Nanobody variants against glycerol dehydratase from Vagococcus carniphilus

Target sequence: MRVMVDLFVKPVIMFSYTKEVNQEIIQPILNGLEEEGIPFLLEEKEIMNINAEAYVGAVASSLQVGICCDEEMIVIHHKNLKEDEPYMMLTRYQTRPKEQLKNFGANAARLVKGIPFKVIE

Starting nanobody: QVQLVETGGGLVQAGGSLRLSCATSGFIFRYYILGWYRQAPGKERELVASIFTDGSTRYADSVKGRFTISRDNAKNTISLEMNSLKPDDTAVYYCNIITGYRSSSDNWGQGTQVTVSS

Co-folded model of the target and the binder:
């Protein structure tokens, strides 16, 4: 039984990003997650493949959802999918309206909850 | 850049109390999970307390009931209130961002020395 060794494990969506990502631009995405009430773990990483990293996060997450972004795209992935087939993606996300980004973040949380997604225009 | 600055350490007698503080900068504080680590001479650095973005906390068994971690999102700080201190609590204490299952950022501060005399 490993209960003592895993003291700091908590169900979170894993959210990784490259150092080139502007943290101010992803704030609406994080606000969407936060308003839906699903906790996340935010980590800067050196990332070679966005889909693969999001999948790794989904597998590592007890909530089975991982998010990964670079400066060009953001993906939401799920443990039960194929690594190269993310659940959803948004290209050129850094230039999109804040409301779109917020809804995208909310949808990662809604995937966990199993409730209807918000529209991404 | 990410900076973490620990203060509040000192010399205290067994049974005493100390309050540590960690000032942070270079990241958007409220979105990150943070923790306090300690490292005694000749030992590996160990996580002793963590605080999640929703305010929930976790503690190592060796400090549970004696230590309390807290965060202040307005000041971008975390704190560690340490009560009923024991000589075994003697260590350098560090704060850091928790970035994975058993990982942290690479941006360690100088730490703050806590020495508990018997």
């Amino acid at each position: 039984m490993r209960v003592m060794v895993d003291l700091f494990v908590k169900p979170v969506i894993m959210f990784s990003y490259t150092k080139e990502v502007n943290q101010e631009i992803i704030q609406p995405i994080l606000n969407g997650l936060e308003e839906e009430g699903i906790p996340f773990l935010l980590e800067e990483k050196e990332i070679m493949n966005i889909n693969a990293e999001a999948y790794v996060g989904a597998v590592a997450s007890s909530l089975q959802v991982g998010i990964c972004c670079d400066e060009e795209m953001i993906v939401i992935h799920h443990k039960n999918l194929k690594e190269d087939e993310p659940y959803m993606m948004l290209t050129r996300y850094q230039t999109r309206p804040k409301e779109q980004l917020k809804n995208f973040g909310a949808n990662a949380a809604r995937l966990v909850k199993g409730i209807p997604f918000k529209v991404i225009e | 850049q990410v900076q973490l600055v620990e203060t509040g350490g000192g010399l205290v007698q067994a049974g005493g109390s100390l309050r540590l503080s960690c000032a942070t900068s270079g990241f958007i504080f409220r979105y990150y999970i943070l923790g306090w680590y300690r490292q005694a001479p000749g030992k590996e650095r160990e996580l002793v307390a963590s605080i999640f973005t929703d305010g929930s906390t976790r503690y190592a068994d060796s400090v549970k009931g004696r230590f309390t971690i807290s965060r202040d999102n307005a000041k971008n700080t975390i704190s560690l209130e340490m009560n009923s201190l024991k000589p075994d609590d003697t260590a350098v204490y560090y704060c850091n961002i928790i970035t994975g299952y058993r990982s942290s950022s690479d941006n360690w501060g100088q730490g703050t020395q806590v020495t508990v005399s018997s």

The site spans a helical face of the target (Gln23, Glu24, Gln27, Leu30, Asn31, Glu34), a strand surface including Tyr17 and Phe40 to Glu43, and loop residues including Met4, Leu7, Phe8, Lys10 and Val12. Numbering runs sequentially along each chain and follows no antibody scheme. All structures and outcomes here are computed rather than measured.

Every replacement is in the nanobody. Each variant is built on and compared with the current lead, which at first is the starting sequence.

1. What is the predicted binding outcome of Y31R/R58Y? A large reduction. In the current lead, CDR1's Tyr31 lies against the target's Gln27, Leu30 and Phe40 and hydrogen-bonds to its Asn31, while CDR2's Arg58 rests on the target's Leu7 and Phe8. The variant cannot be placed reliably, so its contacts are unknown. A charged arginine may suit the partly hydrophobic patch less well than a ring does, but either replacement could be responsible.

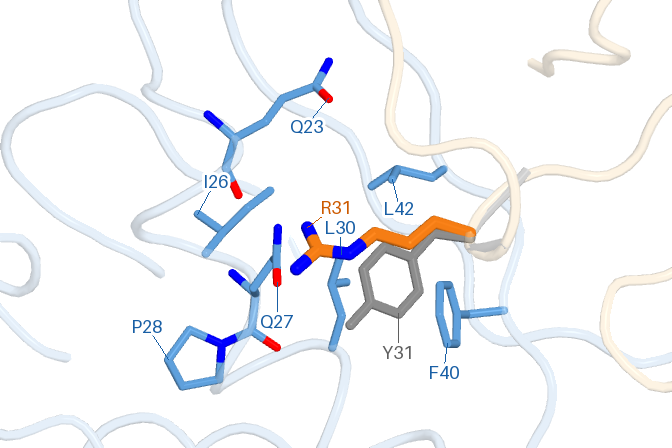
Y31R overlaid on the earlier pose near target Gln27, Leu30 and Phe40, with the old side chain gray, the new one orange and target residues blue. These views use one predicted model apiece and draw its polar contacts as dashes; the description keeps to bonds found in a majority of the models.

2. How can the modelled effect of R30L/R58K be summarised? Greatly reduced binding. CDR1's Arg30 forms a salt bridge with the target's Glu34 and a hydrogen bond with its Asn31, and leucine can make neither. Lysine at 58 keeps the charge but lacks arginine's flat guanidinium group to lay against the target's Leu7 and Phe8. With no dependable pose, these remain possible explanations.

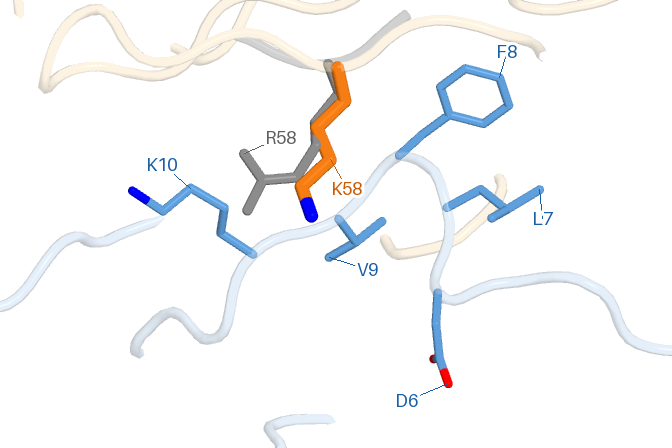
R58K beside the target loop from Asp6 to Lys10.

3. Which direction does predicted affinity move with I33Y/G100V? Sharply downward. CDR1's Ile33 sits against the target's Leu41, which CDR3's Gly100 only grazes. Both replacements add bulk near that same leucine, so crowding is plausible, although the model settles on no convincing arrangement that would show it.

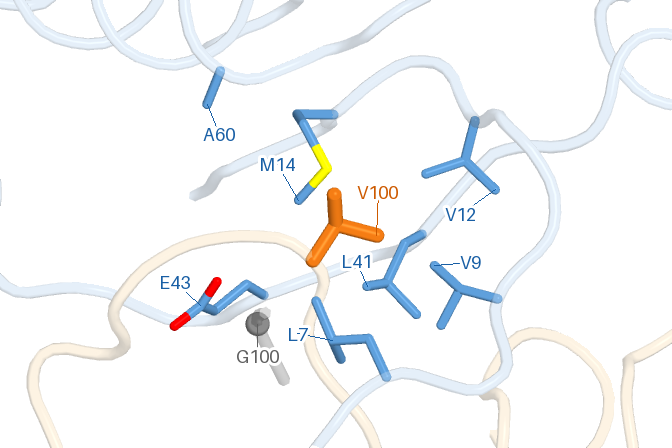
G100V with nearby target residues, including Met14, Leu41 and Glu43.

4. What is S104G likely to do to binding? Likely enhance it, and by a lot. Neither serine nor glycine at this CDR3 position has a lasting contact with the target. The gain appears elsewhere in the loop, where the backbone of Gly100 now hydrogen-bonds to the target's Glu43. Glycine allows backbone angles that other residues disfavor, which may let CDR3 settle against the strand. S104G is carried forward in the current lead.

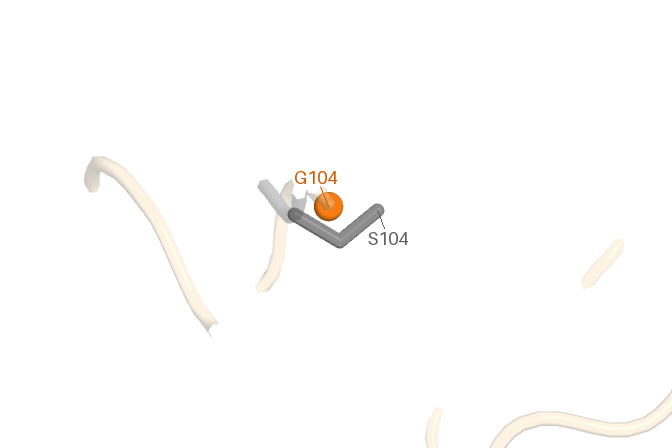
S104G, with no target residue near enough to be drawn.

5. Does predicted binding survive R30E/R102P intact? No, it weakens greatly, and no trustworthy pose remains. Glutamate at 30 replaces the partner of the target's Glu34 and Asn31 with a charge that should repel Glu34. CDR3's Arg102 has no regular target contact in the current lead, but proline could restrict the loop's shape, so the loss cannot be assigned to the charge reversal alone.

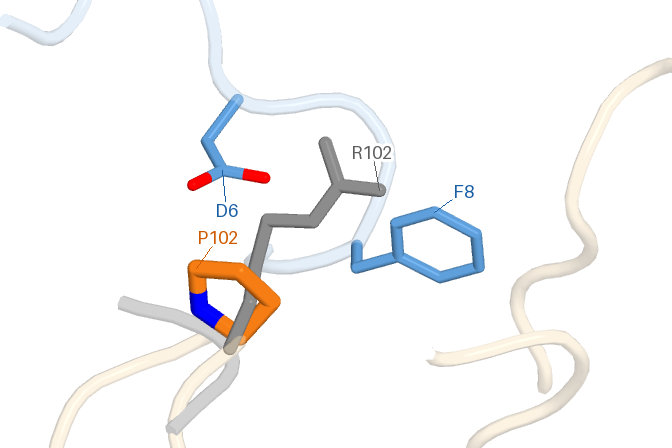
R102P superimposed on the earlier pose, near target Asp6 and Phe8.

6. What binding outcome is computed for Y31W/D54G? A steep reduction. The nanobody's Tyr31 meets the target's Gln27 and Leu30 and hydrogen-bonds to its Asn31; tryptophan is still aromatic, but it is larger and has no hydroxyl. Glycine removes the carboxylate through which CDR2's Asp54 pairs with the target's Lys10. Separate parts of the interface change at once, and the variant's placement is too uncertain to tell which matters more.

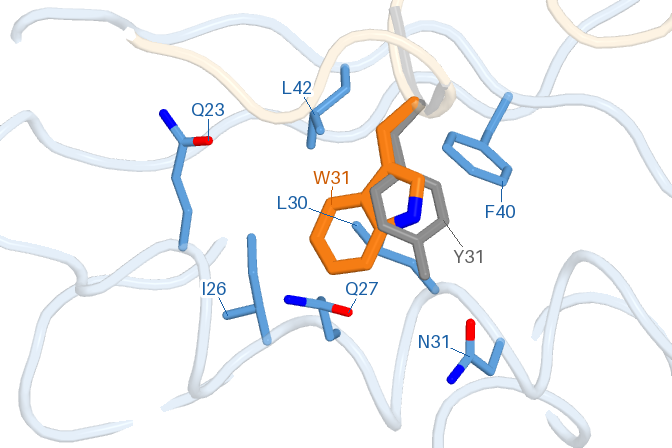
Y31W laid onto the earlier pose, near target Gln27, Leu30, Asn31 and Phe40.

7. In short, what is expected of I28Y/D54L? Much weaker binding. CDR1's Ile28 nestles against the target's Gln23 and Gln27, with a backbone hydrogen bond to Gln23, and a tyrosine ring may be too large there. Leucine at 54 is close to aspartate in size but cannot form the salt bridge with the target's Lys10. No reliable complex emerges to test either idea.

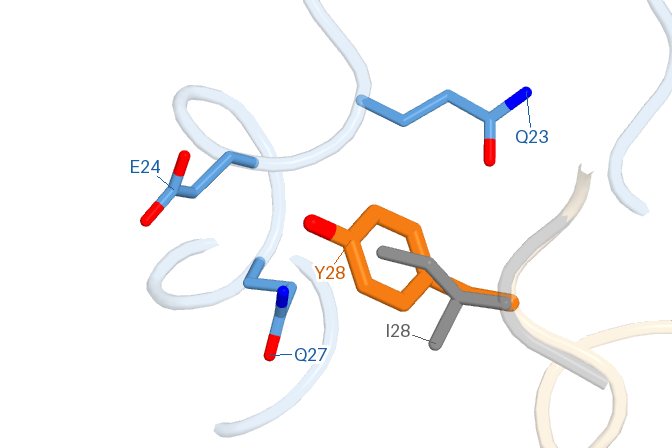
Y28 from I28Y placed on the earlier pose, beside target Gln23, Glu24 and Gln27.

8. Which way does modelled affinity go with Y32Q/R102E? Far downward, with no credible pose. CDR1's Tyr32 hydrogen-bonds to the target's Tyr17 and Gln23 and leans on its Leu42. Glutamine can form hydrogen bonds too, but lacks the ring's rigid reach and hydrophobic face. The charge reversal at 102 removes no stable contact, though it may still contribute.

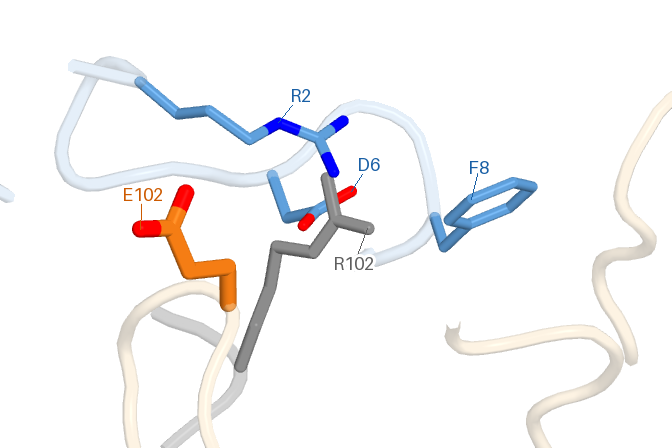
R102E with target Arg2, Asp6 and Phe8.

9. What is Y32W/R58L likely to do to binding? Likely diminish it greatly. Tryptophan restores no hydroxyl in place of Tyr32's and has a different outline, so it may not reproduce the bonds to the target's Tyr17 and Gln23. Leucine at 58 seems a reasonable partner for the target's Phe8, but is shorter than the arginine that touches it. The binding geometry is unresolved, and the two effects cannot be separated.

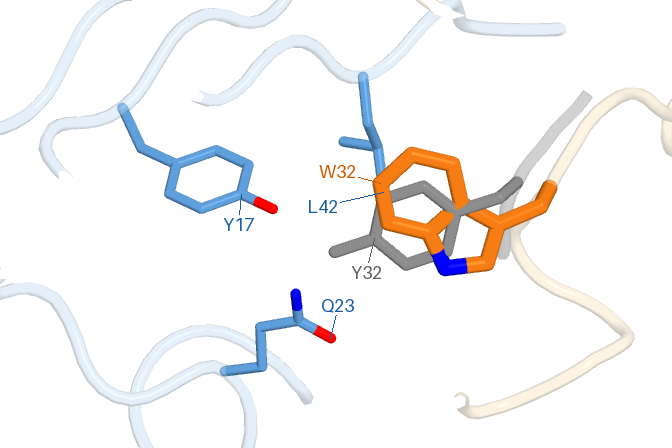
Y32W next to target Tyr17, Gln23 and Leu42.

10. Does computed binding come through Y32S/D54V intact? No, it falls steeply, and the nanobody finds no well-defined position. Serine keeps a hydroxyl at 32, but probably holds it too close to the backbone to reach the target's Tyr17 and Gln23, and offers little to its Leu42. Valine at 54 also leaves the target's Lys10 without its acidic partner.

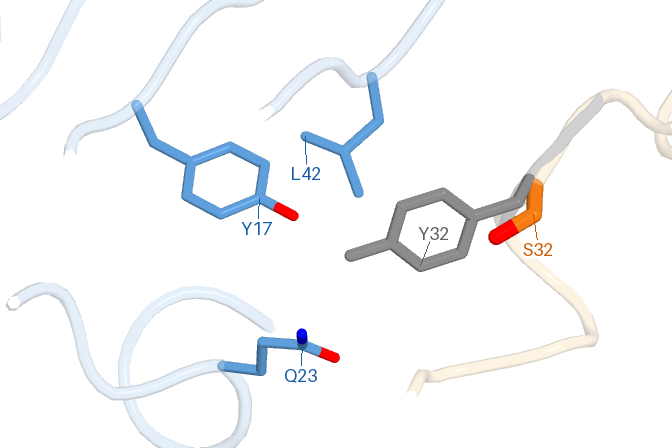
Y32S overlaid on the earlier pose, with target Tyr17, Gln23 and Leu42.

11. What is the predicted outcome of R58Y on its own? A clear reduction. Arg58 rests on the target's Phe8, whereas tyrosine contacts its Leu7 and Val9 instead, and the nanobody's framework Leu47 also picks up Leu7. The new hydrophobic contacts apparently do not repay the loss of arginine against Phe8. A pose does persist, which suggests that Y31R contributed to the larger drop in variant 1, although that variant lacked Gly104.

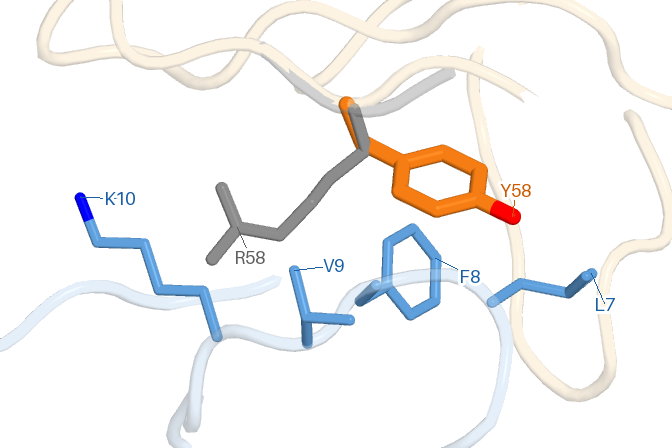
R58Y alongside target Leu7, Phe8, Val9 and Lys10.

12. How does the modelled effect of I98V/Y101T sum up? Enhanced binding. Both replacements shrink CDR3 side chains. Position 98 only brushes the target's Leu41 before and after, while at 101 tyrosine's contact with the target's Arg2 gives way to threonine's faint touch on its Met4. These contacts do not explain the gain, though a less bulky loop may fit more easily. Both replacements join the current lead.

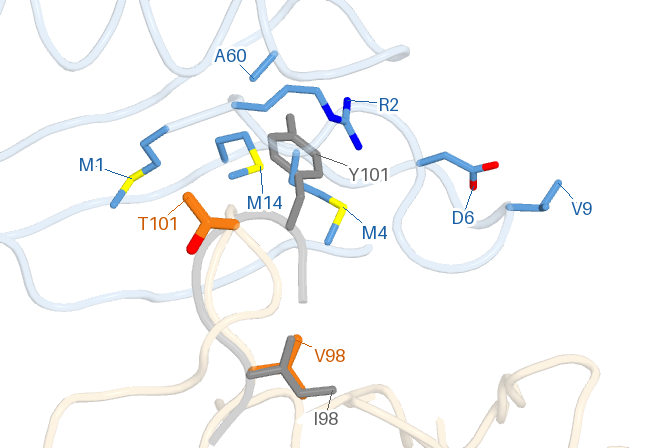
Y101T and I98V, with target residues including Arg2, Met4 and Met14.

13. Where does predicted affinity move with S56A/V98I? Nowhere much; it stays about level. CDR2's Ser56 hydrogen-bonds to the target's Lys10, and alanine keeps only a nonpolar contact with it. Isoleucine at 98 skims the target's Leu41 just as valine does, and the nanobody's Tyr31 loses touch with the target's Glu34. The serine's bond looks dispensable, and Y101T may matter more than I98V in variant 12, unless the present replacements offset each other. The current lead keeps Ser56 and Val98.

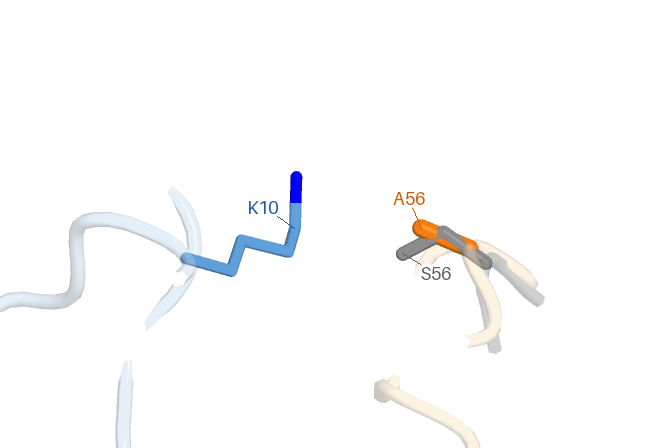
S56A beside target Lys10.

14. What is I33T likely to do to binding? Likely diminish it severely. Threonine is branched like isoleucine, but is smaller and brings a polar hydroxyl to the spot where Ile33 meets the target's Leu41. This replacement alone is enough to leave the pose in doubt. Together with variant 3, it suggests a need for a hydrophobic side chain of about isoleucine's size, whether to fit the target or to support the nanobody's own loops.

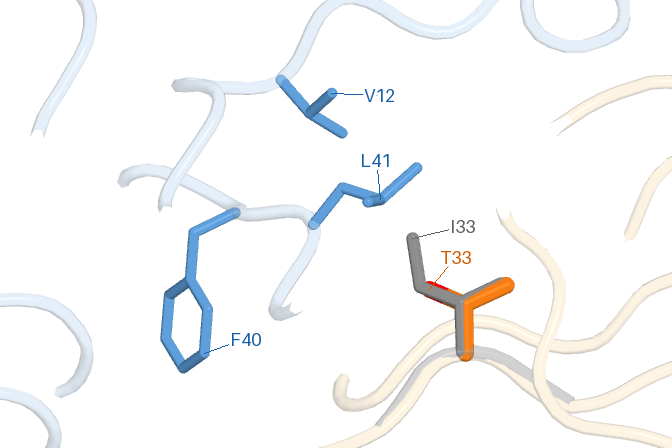
I33T superimposed on the earlier pose, near target Val12, Phe40 and Leu41.

15. Does predicted binding survive I28L/Y59N intact? Yes, and it improves. Leu28 keeps the backbone hydrogen bond to the target's Gln23 and the contacts with Gln23 and Gln27, but not the one with Glu24. In CDR2, Tyr59 has no persistent target contact, while Asn59 lightly touches the target's Phe8, and framework Ala60 now lies against that ring. The nanobody's Arg30 and Tyr31 lose their hydrogen bonds to the target's Asn31, with Tyr31 resting against it instead. Closer packing may outweigh those bonds, but neither replacement can be credited alone. Both enter the current lead.

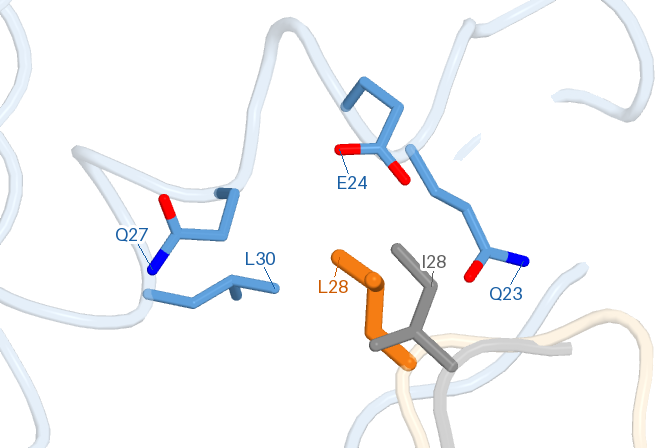
I28L against target Gln23, Glu24, Gln27 and Leu30.

16. What binding outcome is expected from Y32R/D54S? A large reduction, with no secure placement on the target. Tyr32 now lies against the target's Tyr17 and Leu42 as well as hydrogen-bonding to its Tyr17 and Gln23, and a flexible, charged arginine is unlikely to do all of that. Serine at 54 stays polar but offers no negative charge to the target's Lys10. Either loss could account for the result.

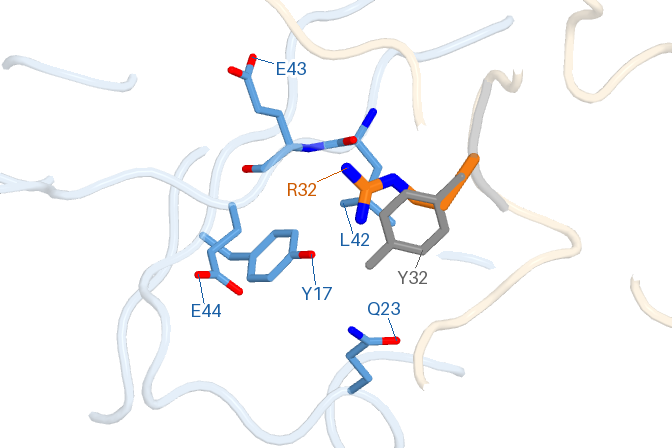
Y32R laid onto the earlier pose, near target Tyr17, Gln23, Leu42 and Glu43.

17. What, in brief, is the computed effect of R102G? Essentially unaltered binding. In the current lead, Arg102 hydrogen-bonds to the backbone of the target's Met4 and lies against Met4 and Phe8, whereas glycine holds no contact. Those interactions seem to add little, or added flexibility makes up for them. Variants 5 and 8 therefore probably owe their drops to more than the loss of this arginine. The current lead retains Arg102.

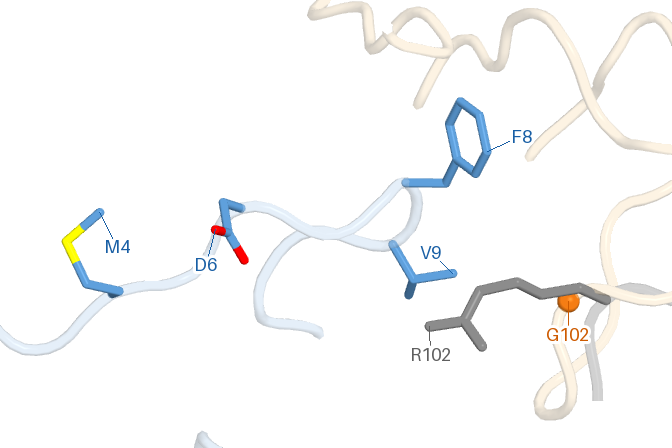
R102G with target Met4, Asp6, Phe8 and Val9.

18. Which direction does predicted affinity take with Y32Q/G100R? Steeply downward. Glutamine again removes the ring that fits against the target's Tyr17 and Leu42. Arginine at 100 could in principle pair with the target's Glu43, but its bulk may disturb the backbone hydrogen bond that Gly100 makes to that residue. The model gives no firm pose, and since Y32Q also accompanies the drop in variant 8, the cost of G100R is unknown.

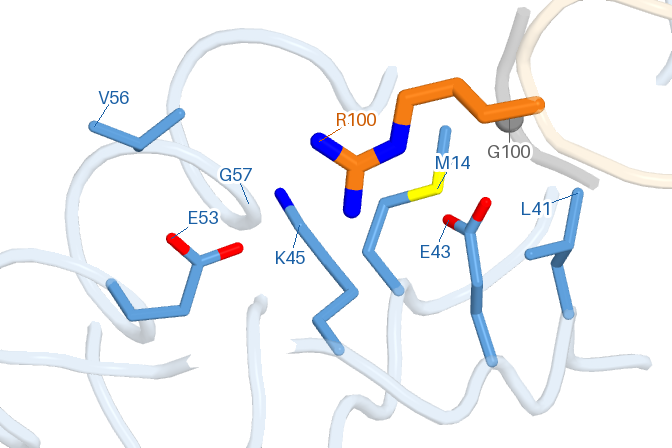
G100R among target residues including Met14, Leu41, Glu43 and Glu53.

19. What is Y31H/F52L likely to do to binding? Likely diminish it by a wide margin. Tyr31 spreads across the target's Gln27, Leu30, Asn31, Glu34 and Phe40, while CDR2's Phe52 covers its Lys10 and Val12. Histidine is smaller and more polar than tyrosine, and leucine lacks phenylalanine's flat face. Both could loosen the fit, but no dependable complex is available to confirm it.

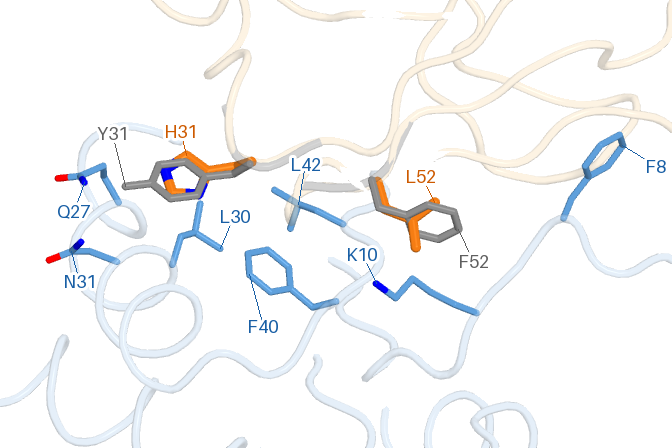
Y31H and F52L overlaid on the earlier pose, with target residues including Lys10, Gln27, Leu30 and Phe40.

The best design overall is variant 15, which carries I28L/Y59N/I98V/Y101T/S104G. It is predicted to bind far better than the starting nanobody, and its interface is modelled with confidence.

Final nanobody: QVQLVETGGGLVQAGGSLRLSCATSGFLFRYYILGWYRQAPGKERELVASIFTDGSTRNADSVKGRFTISRDNAKNTISLEMNSLKPDDTAVYYCNIVTGTRSGSDNWGQGTQVTVSS

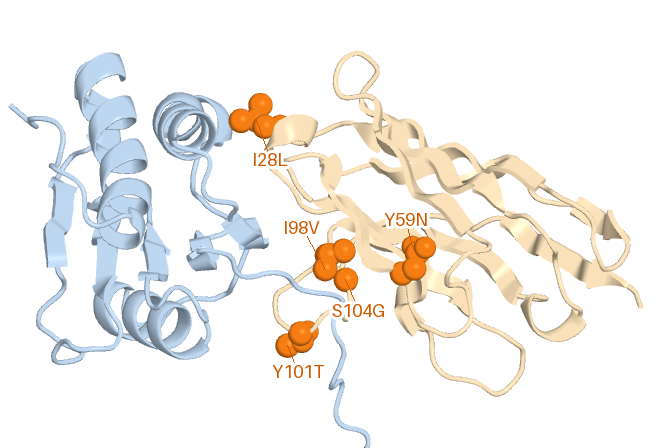
The whole final complex, with the target pale blue, the nanobody pale orange and side chains that differ from the start as orange spheres.

For this target, the predictions favor a binder whose CDR1 spans the helix and strand. That means leucine or isoleucine at 28 against the target's Gln23 and Gln27, arginine at 30 for its Glu34, tyrosine at 31 over its Leu30 and Phe40, tyrosine at 32 for its Tyr17, Gln23 and Leu42, and isoleucine at 33 on its Leu41. Along the target's loop, they favor the binder's Phe52 over Lys10 and Val12, Asp54 paired with Lys10, and Arg58 against Phe8, joined there by Leu47 and Ala60. The evidence is most direct for Ile33 and Arg58, since the other positions change only in pairs or not at all.

In CDR3, the predictions favor small residues, above all glycine at 104, which comes with a bond from the Gly100 backbone to the target's Glu43. Binder positions 56, 98 and 102 appear more tolerant. The changes to avoid are threonine at 33, tyrosine at 58 and, with less certainty about each, losing the rings at 31, 32 and 52, enlarging them to tryptophan at 31 or 32, removing the charges at 30 and 54, or adding bulk at 100.